# Fitting a minibinder to a BPL/LPL catalytic domain

The surface covered by the binder in this tutorial combines β-strands with neighbouring loops and stretches of helix. It belongs to the target, a BPL/LPL catalytic domain-containing protein from Actinomycetota. Every structure and outcome here is a computational prediction, and none comes from an assay.

Target sequence, possibly one domain of the protein: MTRPAVVLGSTQPLDDVDQLAAASAGFDVVRRRSGGGAVLVEPGAVAWVDVVLPRSDPLWDDDVGRAFWWLGETWRLALASLDMTGAEVHRGGIVTSPWSSKVCFAGLGPGEVTVEGGKVVGMAQRRTRDGALFQCAVPVRWEPQRLLGVLALGTEERARAAAVLDKSVVALDASVDEVEAALVAQLPP

Starting minibinder, 63 residues: MSRIEIDHKEFLNLSEEDRQAIKDFLKSQGIRLSEVRNMLVIKSDGYIVVGYINGKIYLEPRR

Backbone model:
Amino acid sequence: MTRPAVVLGSTQPLDDVDQLAAASAGFDVVRRRSGGGAVLVEPGAVAWVDVVLPRSDPLWDDDVGRAFWWLGETWRLALASLDMTGAEVHRGGIVTSPWSSKVCFAGLGPGEVTVEGGKVVGMAQRRTRDGALFQCAVPVRWEPQRLLGVLALGTEERARAAAVLDKSVVALDASVDEVEAALVAQLPP
Amino acid sequence: MSRIEIDHKEFLNLSEEDRQAIKDFLKSQGIRLSEVRNMLVIKSDGYIVVGYINGKIYLEPRR
């Protein structure tokens, strides 16, 4: 993938995006299979990893929230292998904020990984009868104004959102390739 | 099966049977190859890793 994209959640309204602004910025607008808010995925700025778990796998959990935990722990171990210690897997329910329905990284969901309260790994899940798809985003560069500039927000709302997002995300000091390799190395049997 | 790094051209040069087996597996998991952004990991009997790195597709099963 060589073009930046605003990746919308599966049921996220298309009207959350200012299409003309996205086009002017050179961002494609695409929809992912899992729910949640938007993520800006730029080459080299975000590691994006899709994980498919068949329903027959021993890691399957009927509880949708607990179902994230194994992958959150896998990410925690991957982050530790990249010298980011002190990471924690969120095992509680969804924590919302005023912009979490529009911006994925503005909230906190089950299995997502934080360091000192800032989100490092974002995850969303889509389940079918046959399995689960986890869609993971790990920023290695965090510039929230780039996404916010193409969302359909008023000027004051955009400024307030930027202030929150500056504090709610921790970018990992690693390359996308290093993040991908670290995850693969820590995948459980 | 050992790790296989395949660029787009090399993927198309696989036998039709091998290409079809990969497509069928991804389809059974609800994934189209064209939807892969950076990396796709499929847990099966081991792992199948499908990635797009510098215009290359790679496959790496893992147990």
């Amino acid at each position: 993938m060589t073009r930046p994209a605003v990746v919308l959640g599966s049921t996220q309204p298309l009207d959350d995006v200012d299409q003309l602004a996205a086009a002017s910025a050179g961002f494609d607008v695409v929809r992912r299979r899992s729910g949640g808010g938007a993520v800006l995925v730029e080459p080299g700025a975000v590691a994006w990893v899709d994980v498919v778990l068949p329903r027959s796998d021993p890691l399957w959990d009927d509880d949708v929230g607990r179902a994230f935990w194994w992958l959150g722990e896998t990410w925690r171990l991957a982050l530790a292998s990249l010298d980011m210690t002190g990471a924690e897997v969120h095992r509680g329910g969804i924590v919302t904020s005023p912009w979490s329905s529009k911006v994925c990284f503005a909230g906190l969901g089950p299995g997502e990984v934080t360091v000192e309260g800032g989100k490092v790994v974002g995850m969303a899940q889509r389940r079918t009868r046959d399995g689960a798809l986890f869609q993971c985003a790990v920023p290695v560069r965090w510039e929230p104004q780039r996404l916010l500039g193409v969302l359909a927000l008023g000027t004051e709302e955009r400024a307030r959102a930027a202030a929150v997002l500056d504090k709610s995300v921790v970018a990992l000091d690693a390359s996308v390739d290093e993040v991908e390799a670290a995850l693969v190395a820590q995948l459980p049997p | 099966m050992s790790r296989i790094e395949i660029d787009h051209k090399e993927f198309l040069n696989l036998s039709e049977e091998d290409r079809q087996a990969i497509k069928d597996f991804l389809k059974s998991q609800g994934i189209r190859l064209s939807e892969v952004r950076n990396m796709l990991v499929i847990k099966s009997d081991g792992y199948i890793v499908v990635g797009y790195i510098n215009g290359k597709i790679y496959l790496e099963p893992r147990r």

Each mutant is built from, and compared with, the best design so far, called the template. Replacements are always in the binder, and target residues are identified as such.

## 1. F25L

F25 sits in the first helix of the starting binder, which has no reliable placement on the target. What does a smaller hydrophobic side chain do here?

The replacement is predicted to be tolerated, with no real change, and the template stays as it is. L25 makes no consistent contact with the target.

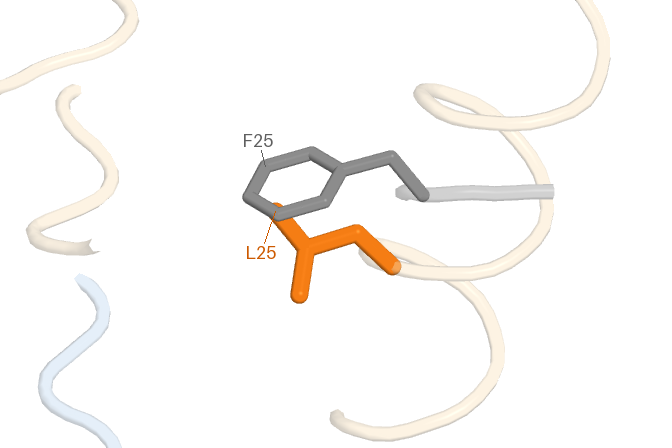
Close-up of F25L, with the old side chain gray and the new one orange; target residues, blue in these close-ups, are too distant to be drawn here. Throughout, dashed lines are the polar contacts of just the one model drawn; the description keeps to bonds found in a majority of the models.

## 2. M39L, L40F and Y47T

M39 lies in a loop, L40 in the second strand and Y47 in the third, none with a known partner. How does the binder respond to changing them together?

The mutant is predicted to be damaging. It still lacks a dependable pose, so there are no contacts to explain the decline.

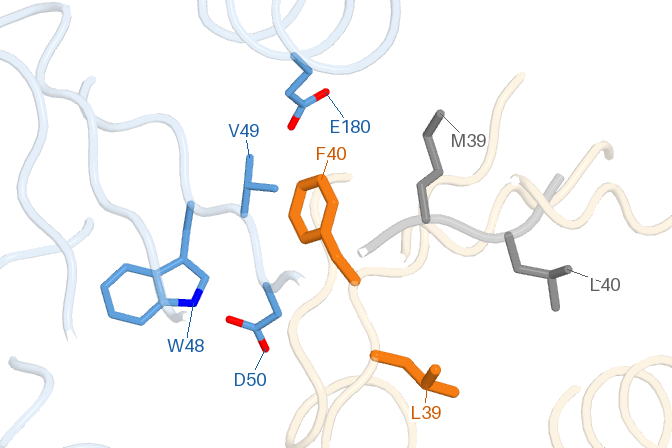
M39L and L40F near target W48, V49, D50 and E180, with the old binder laid onto the new pose.

## 3. L40I, V41Q and R62K

L40 and V41 are second-strand neighbours, and R62 is in the tail. None has established contacts. What follows from two conservative replacements and a polar glutamine at 41?

This combination is predicted to be damaging, and the binder's placement remains uncertain. Glutamine may suit the strand less well than valine, but its effect cannot be separated from the others.

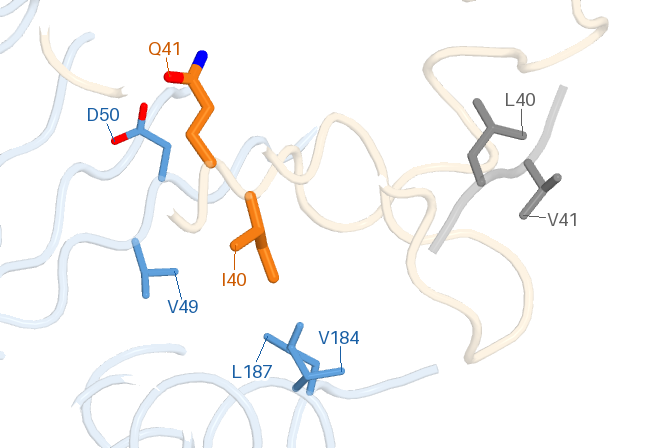
V41Q and L40I near target V49, D50, V184 and L187, with the old binder laid onto the new pose.

## 4. M39P

M39, just before the second strand, has no defined partner. What happens when proline, whose ring restricts the backbone, takes its place?

Alone, it is predicted to be damaging. No trustworthy pose emerges to show why, and the starting design remains the template.

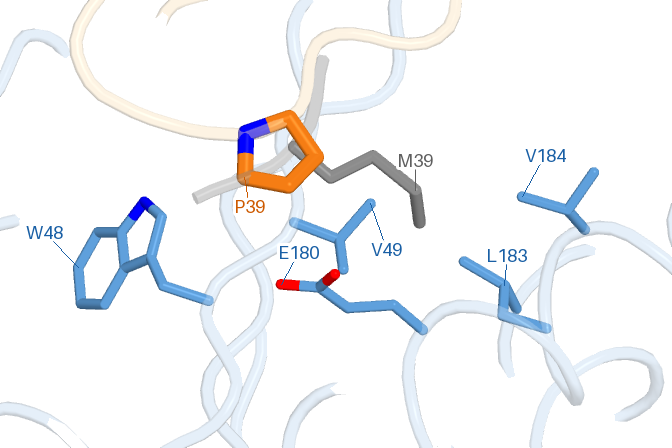
M39P beside target W48, V49, E180, L183 and V184.

## 5. Q29F, M39P and K43F

Q29 in the first helix and K43 in the second strand are polar and, like M39, have no settled contacts. How do two phenylalanines fare alongside the proline?

The mutant is predicted to be highly advantageous and becomes the template. The binder now has a defined pose. F29 packs against target V52, T128, G131, A132 and L133, and its backbone hydrogen-bonds to target R33. F43 nestles among target V51, L53, L59, W70, L187 and P188, while P39 meets target V49 and E180. The backbones of P39 and F43 hydrogen-bond to those of target D50 and V52, respectively.

The rings probably anchor the binder on largely nonpolar patches while its strand pairs with the target's. Proline alone did not help, but the individual shares of the gain are unknown.

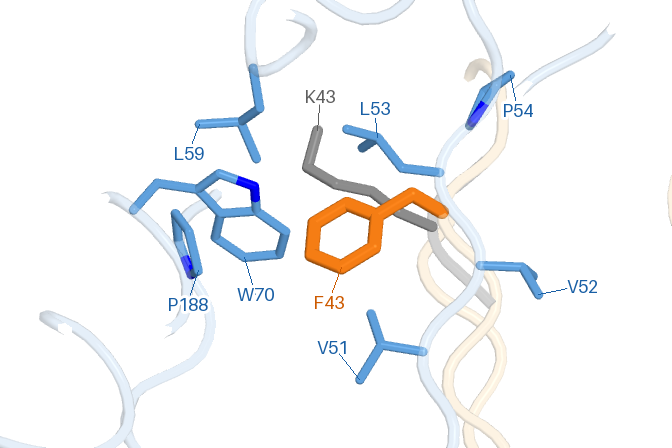
K43F among target V51, V52, L53, P54, L59, W70 and P188.

## 6. S28E and P39A

S28, in the first helix, rests against target D130. P39 touches target V49 and E180 and bonds to the target's D50 backbone. What do glutamate and alanine make of these sites?

The pair is predicted to be severely damaging, and the defined pose disappears. Glutamate could be repelled by target D130, and alanine could loosen the entry to the strand. Either or both may be responsible.

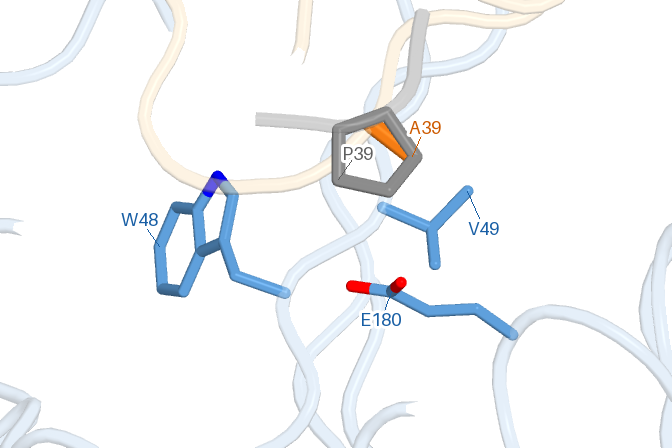
P39A beside target W48, V49 and E180.

## 7. F25L

In the current template, F25 lies against target V52, L53, P54, D130 and G131. How does leucine fare in this setting?

This time it is predicted to be advantageous, and it joins the template. L25 retains the contacts with target V52, P54 and D130. Binder S28 gains packing and a hydrogen bond with target T128, although binder I42 loses touch with target V52.

The smaller side chain may let the helix settle more comfortably. That would fit its lack of effect earlier, when there was no settled interface to adjust.

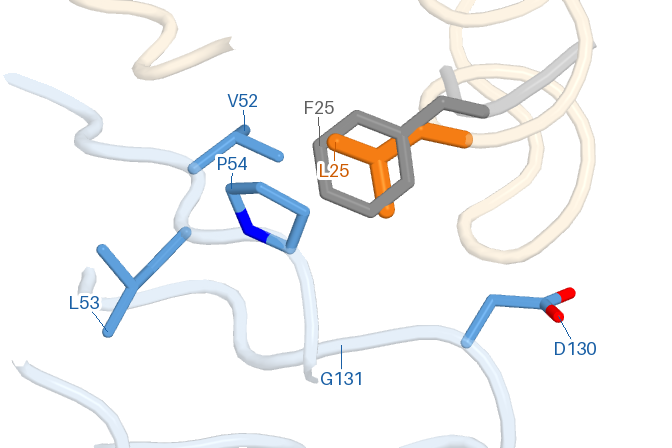
F25L beside target V52, L53, P54, D130 and G131.

## 8. S28I, V41A and F43M

S28 touches target T128 and D130. V41 packs against target V51 and L187, with backbone bonds to target D50 and V52, and F43 fills the pocket by target W70. What comes of three nonpolar replacements?

They are predicted to be severely damaging, leaving no reliable pose. Isoleucine lacks serine's hydroxyl, alanine is smaller than valine, and methionine has no ring. Any of these could matter, and this mutant cannot distinguish them.

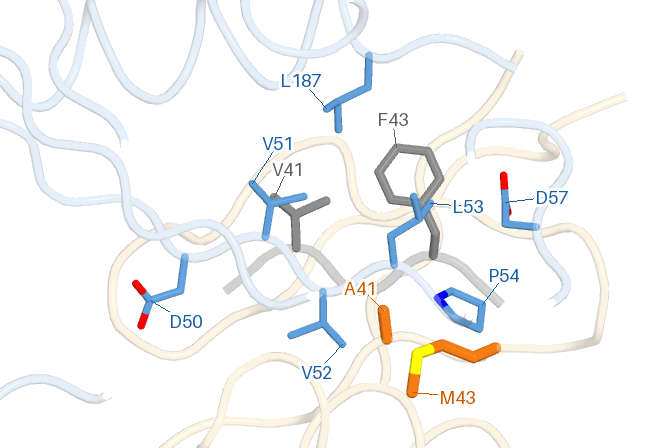
F43M and V41A near target D50, V51, V52, L53, P54, D57 and L187, with the mutant laid onto the earlier pose.

## 9. V50K

The binder's V50, in the third strand, packs against V184 on a target helix. How does a long, charged side chain do there?

Lysine is predicted to be damaging. It only grazes target L187, and binder I48 loses its packing against that residue too. A compact nonpolar side chain probably suits this hydrophobic patch better than one whose tip needs water.

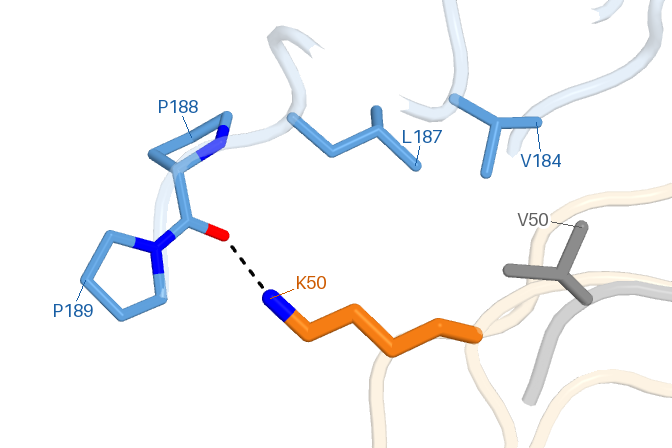
V50K near target V184, L187, P188 and P189.

## 10. F43P

F43 both occupies the pocket by target W70 and pairs with the target's V52 backbone. What is the effect of proline at this position?

The predicted effect is severely damaging, and the binder no longer docks convincingly. Proline cannot reach as far as phenylalanine and has no backbone NH to donate, so it probably compromises both packing and strand pairing.

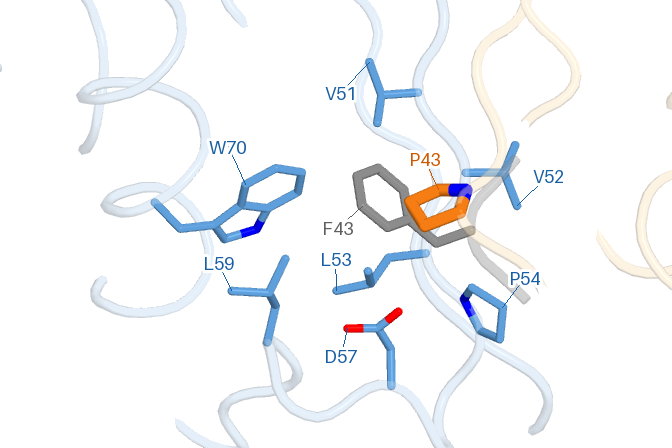
F43P beside target V51, V52, L53, P54, D57, L59 and W70.

## 11. R62Y

R62, in the tail, forms a salt bridge with target D57. It also packs against target P189 and hydrogen-bonds to its backbone. How does tyrosine compare?

It is predicted to be damaging. Y62 finds no lasting partner, and binder R3 loses its packing and hydrogen bond with target V184. Arginine's positive charge and reach probably help tether the tail, which a neutral ring cannot do in the same way.

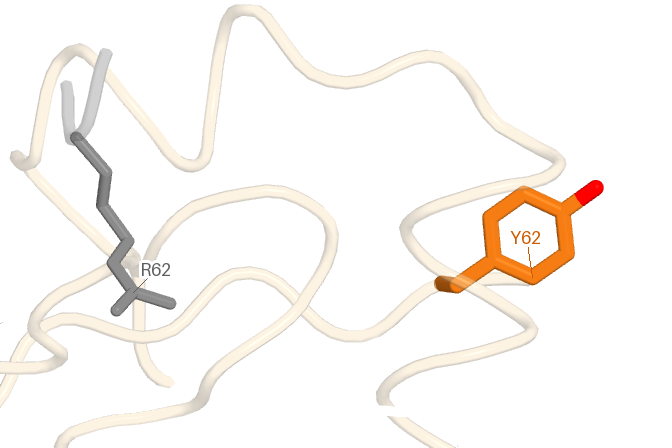
R62Y, with the old binder laid onto the new pose and no target residue near enough to draw.

## 12. F29S and F43L

F29 covers target V52, R126, T128 and G131 to L133, while F43 sits in its pocket. What happens with serine at the first site and leucine at the second?

The mutant is predicted to be severely damaging, and its pose shifts. S29 makes only backbone hydrogen bonds, to target T128 and G131. L43 keeps the strand pairing but packs only against target L53 and W70. Binder I42 regains target V52, while binder L25 loses it and binder R3 loses target V184.

Strand pairing apparently cannot compensate for so much lost packing, though neither replacement can be blamed individually.

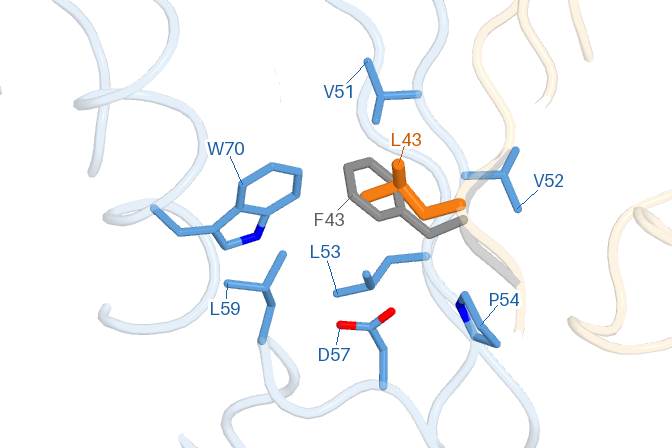
F43L beside target V51, V52, L53, P54, D57, L59 and W70.

## 13. I48T

I48, in the third strand, packs against target L187. What does threonine, also β-branched but smaller and polar, do in its place?

The replacement is predicted to be damaging. T48 merely brushes target L187, which suggests that this contact depends on nonpolar bulk as well as branching.

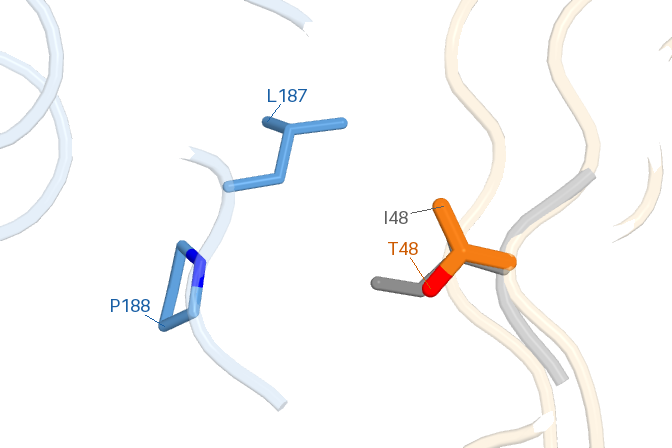
I48T near target L187 and P188.

## 14. K23I, F29K and F43K

K23, in the first helix, has no regular target partner, whereas F29 and F43 cover the patches around target L133 and W70. How does the binder fare with isoleucine at 23 and lysines for the rings?

The set is predicted to be severely damaging, and no dependable pose remains. The cost of burying charges in nonpolar sites is a likely cause, although a contribution from K23I cannot be excluded.

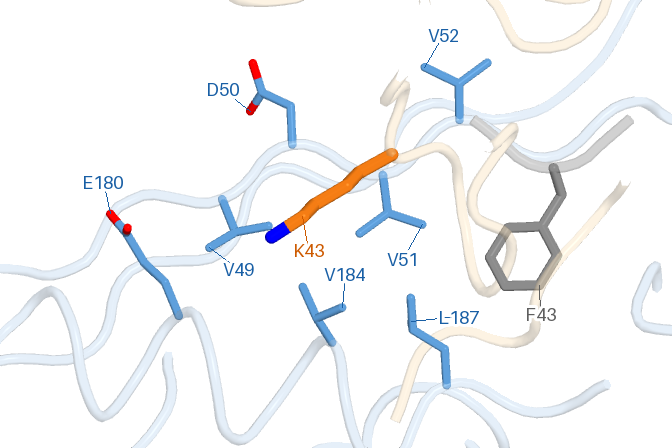
F43K with target V49, D50, V51, V52, E180, V184 and L187, with the mutant laid onto the earlier pose.

## 15. V41H

V41 lies in the paired strand, its side chain against target V51 and L187. What does histidine do here?

This single replacement is predicted to be severely damaging, and the pose is lost. The larger, polar ring probably fits poorly between those hydrophobic residues and may disturb the backbone bonds to target D50 and V52.

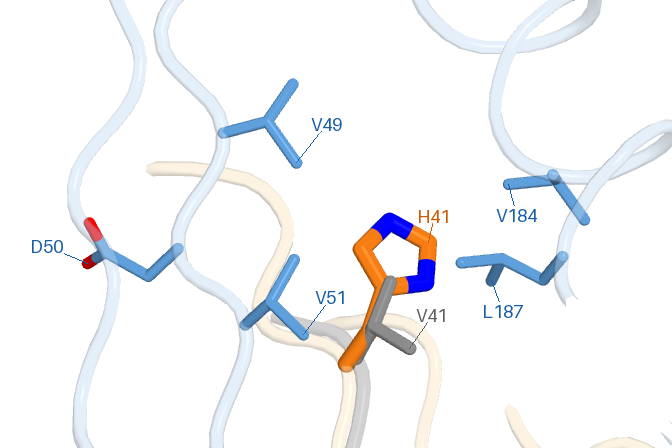
V41H near target V49, D50, V51, V184 and L187.

## 16. L40R and R63W

L40, in the second strand, rests on target D50, and the terminal R63 has no consistent contact. What results from arginine beside that aspartate and tryptophan at the end of the chain?

Together they are predicted to be severely damaging, with no reliable pose. A salt bridge to target D50 might seem plausible, but nearby opposite charges do not guarantee one. The contacts do not explain the loss.

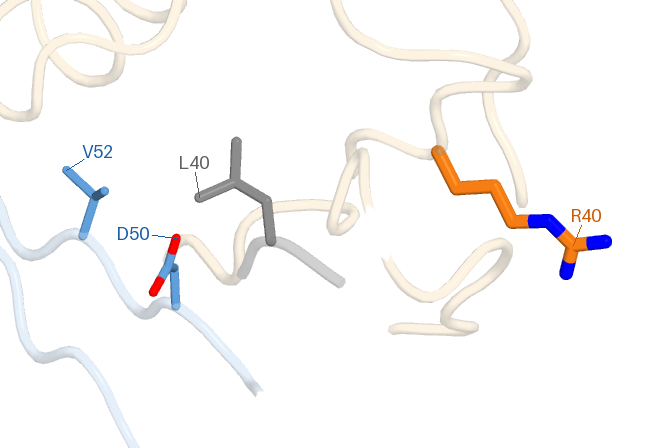
L40R near target D50 and V52, with the mutant laid onto the earlier pose.

## 17. I53R and E60Y

The binder's I53, in a loop, packs against target V184, while E60 in the fourth strand has no steady partner. What follows when the first becomes charged and the second aromatic?

The pair is predicted to be highly advantageous and is carried forward. Y60 now packs against target V184, and R53 only skims target M1. Binder R3 no longer packs against target V184, nor binder P39 against target V49. Tyrosine may cover that valine better while arginine stays largely in water, but neither replacement is tested alone.

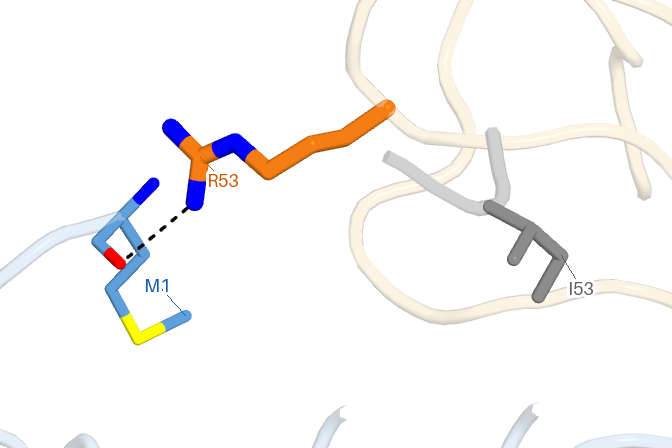
I53R near target M1, with the old binder laid onto the new pose.

## What this target wants from a binder

The best design overall is mutant 17, which carries F25L, Q29F, M39P, K43F, I53R and E60Y. It has a confidently modelled interface and is predicted to bind far better than the start.

Final sequence: MSRIEIDHKEFLNLSEEDRQAIKDLLKSFGIRLSEVRNPLVIFSDGYIVVGYRNGKIYLYPRR

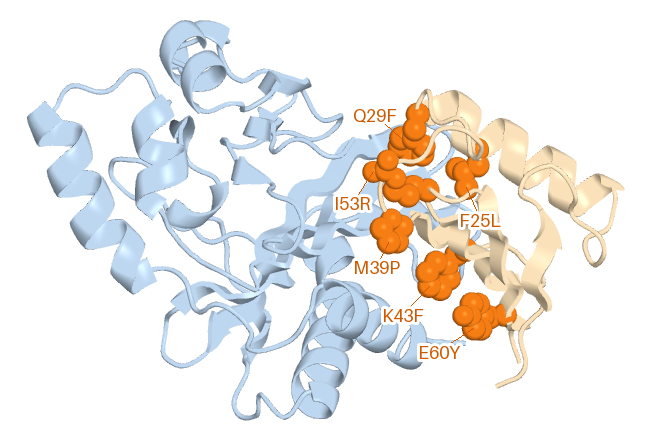
The final complex, with the target pale blue, the binder pale orange and side chains that differ from the start as orange spheres.

The predictions favor a binder strand that pairs, through positions 39, 41 and 43, with the backbone of target D50 and V52. Along it they favor phenylalanine at 43, in the pocket by target W70, and a compact valine at 41. Proline at 39 belongs to this arrangement but does not help the starting design alone.

On the binder's first helix, the favored combination is phenylalanine at 29 over target V52 and L133, leucine at 25, and serine at 28 bonding to target T128. Binder I48, V50 and Y60 supply nonpolar cover for target L187 and V184, and binder R62 supplies a positive charge for target D57.

The predictions argue against proline at 43, histidine at 41, polar or charged side chains at 48 and 50, and tyrosine in place of R62. Every mutant that gives up F43 fares far worse, as do both that also give up F29, so the two rings are best kept together.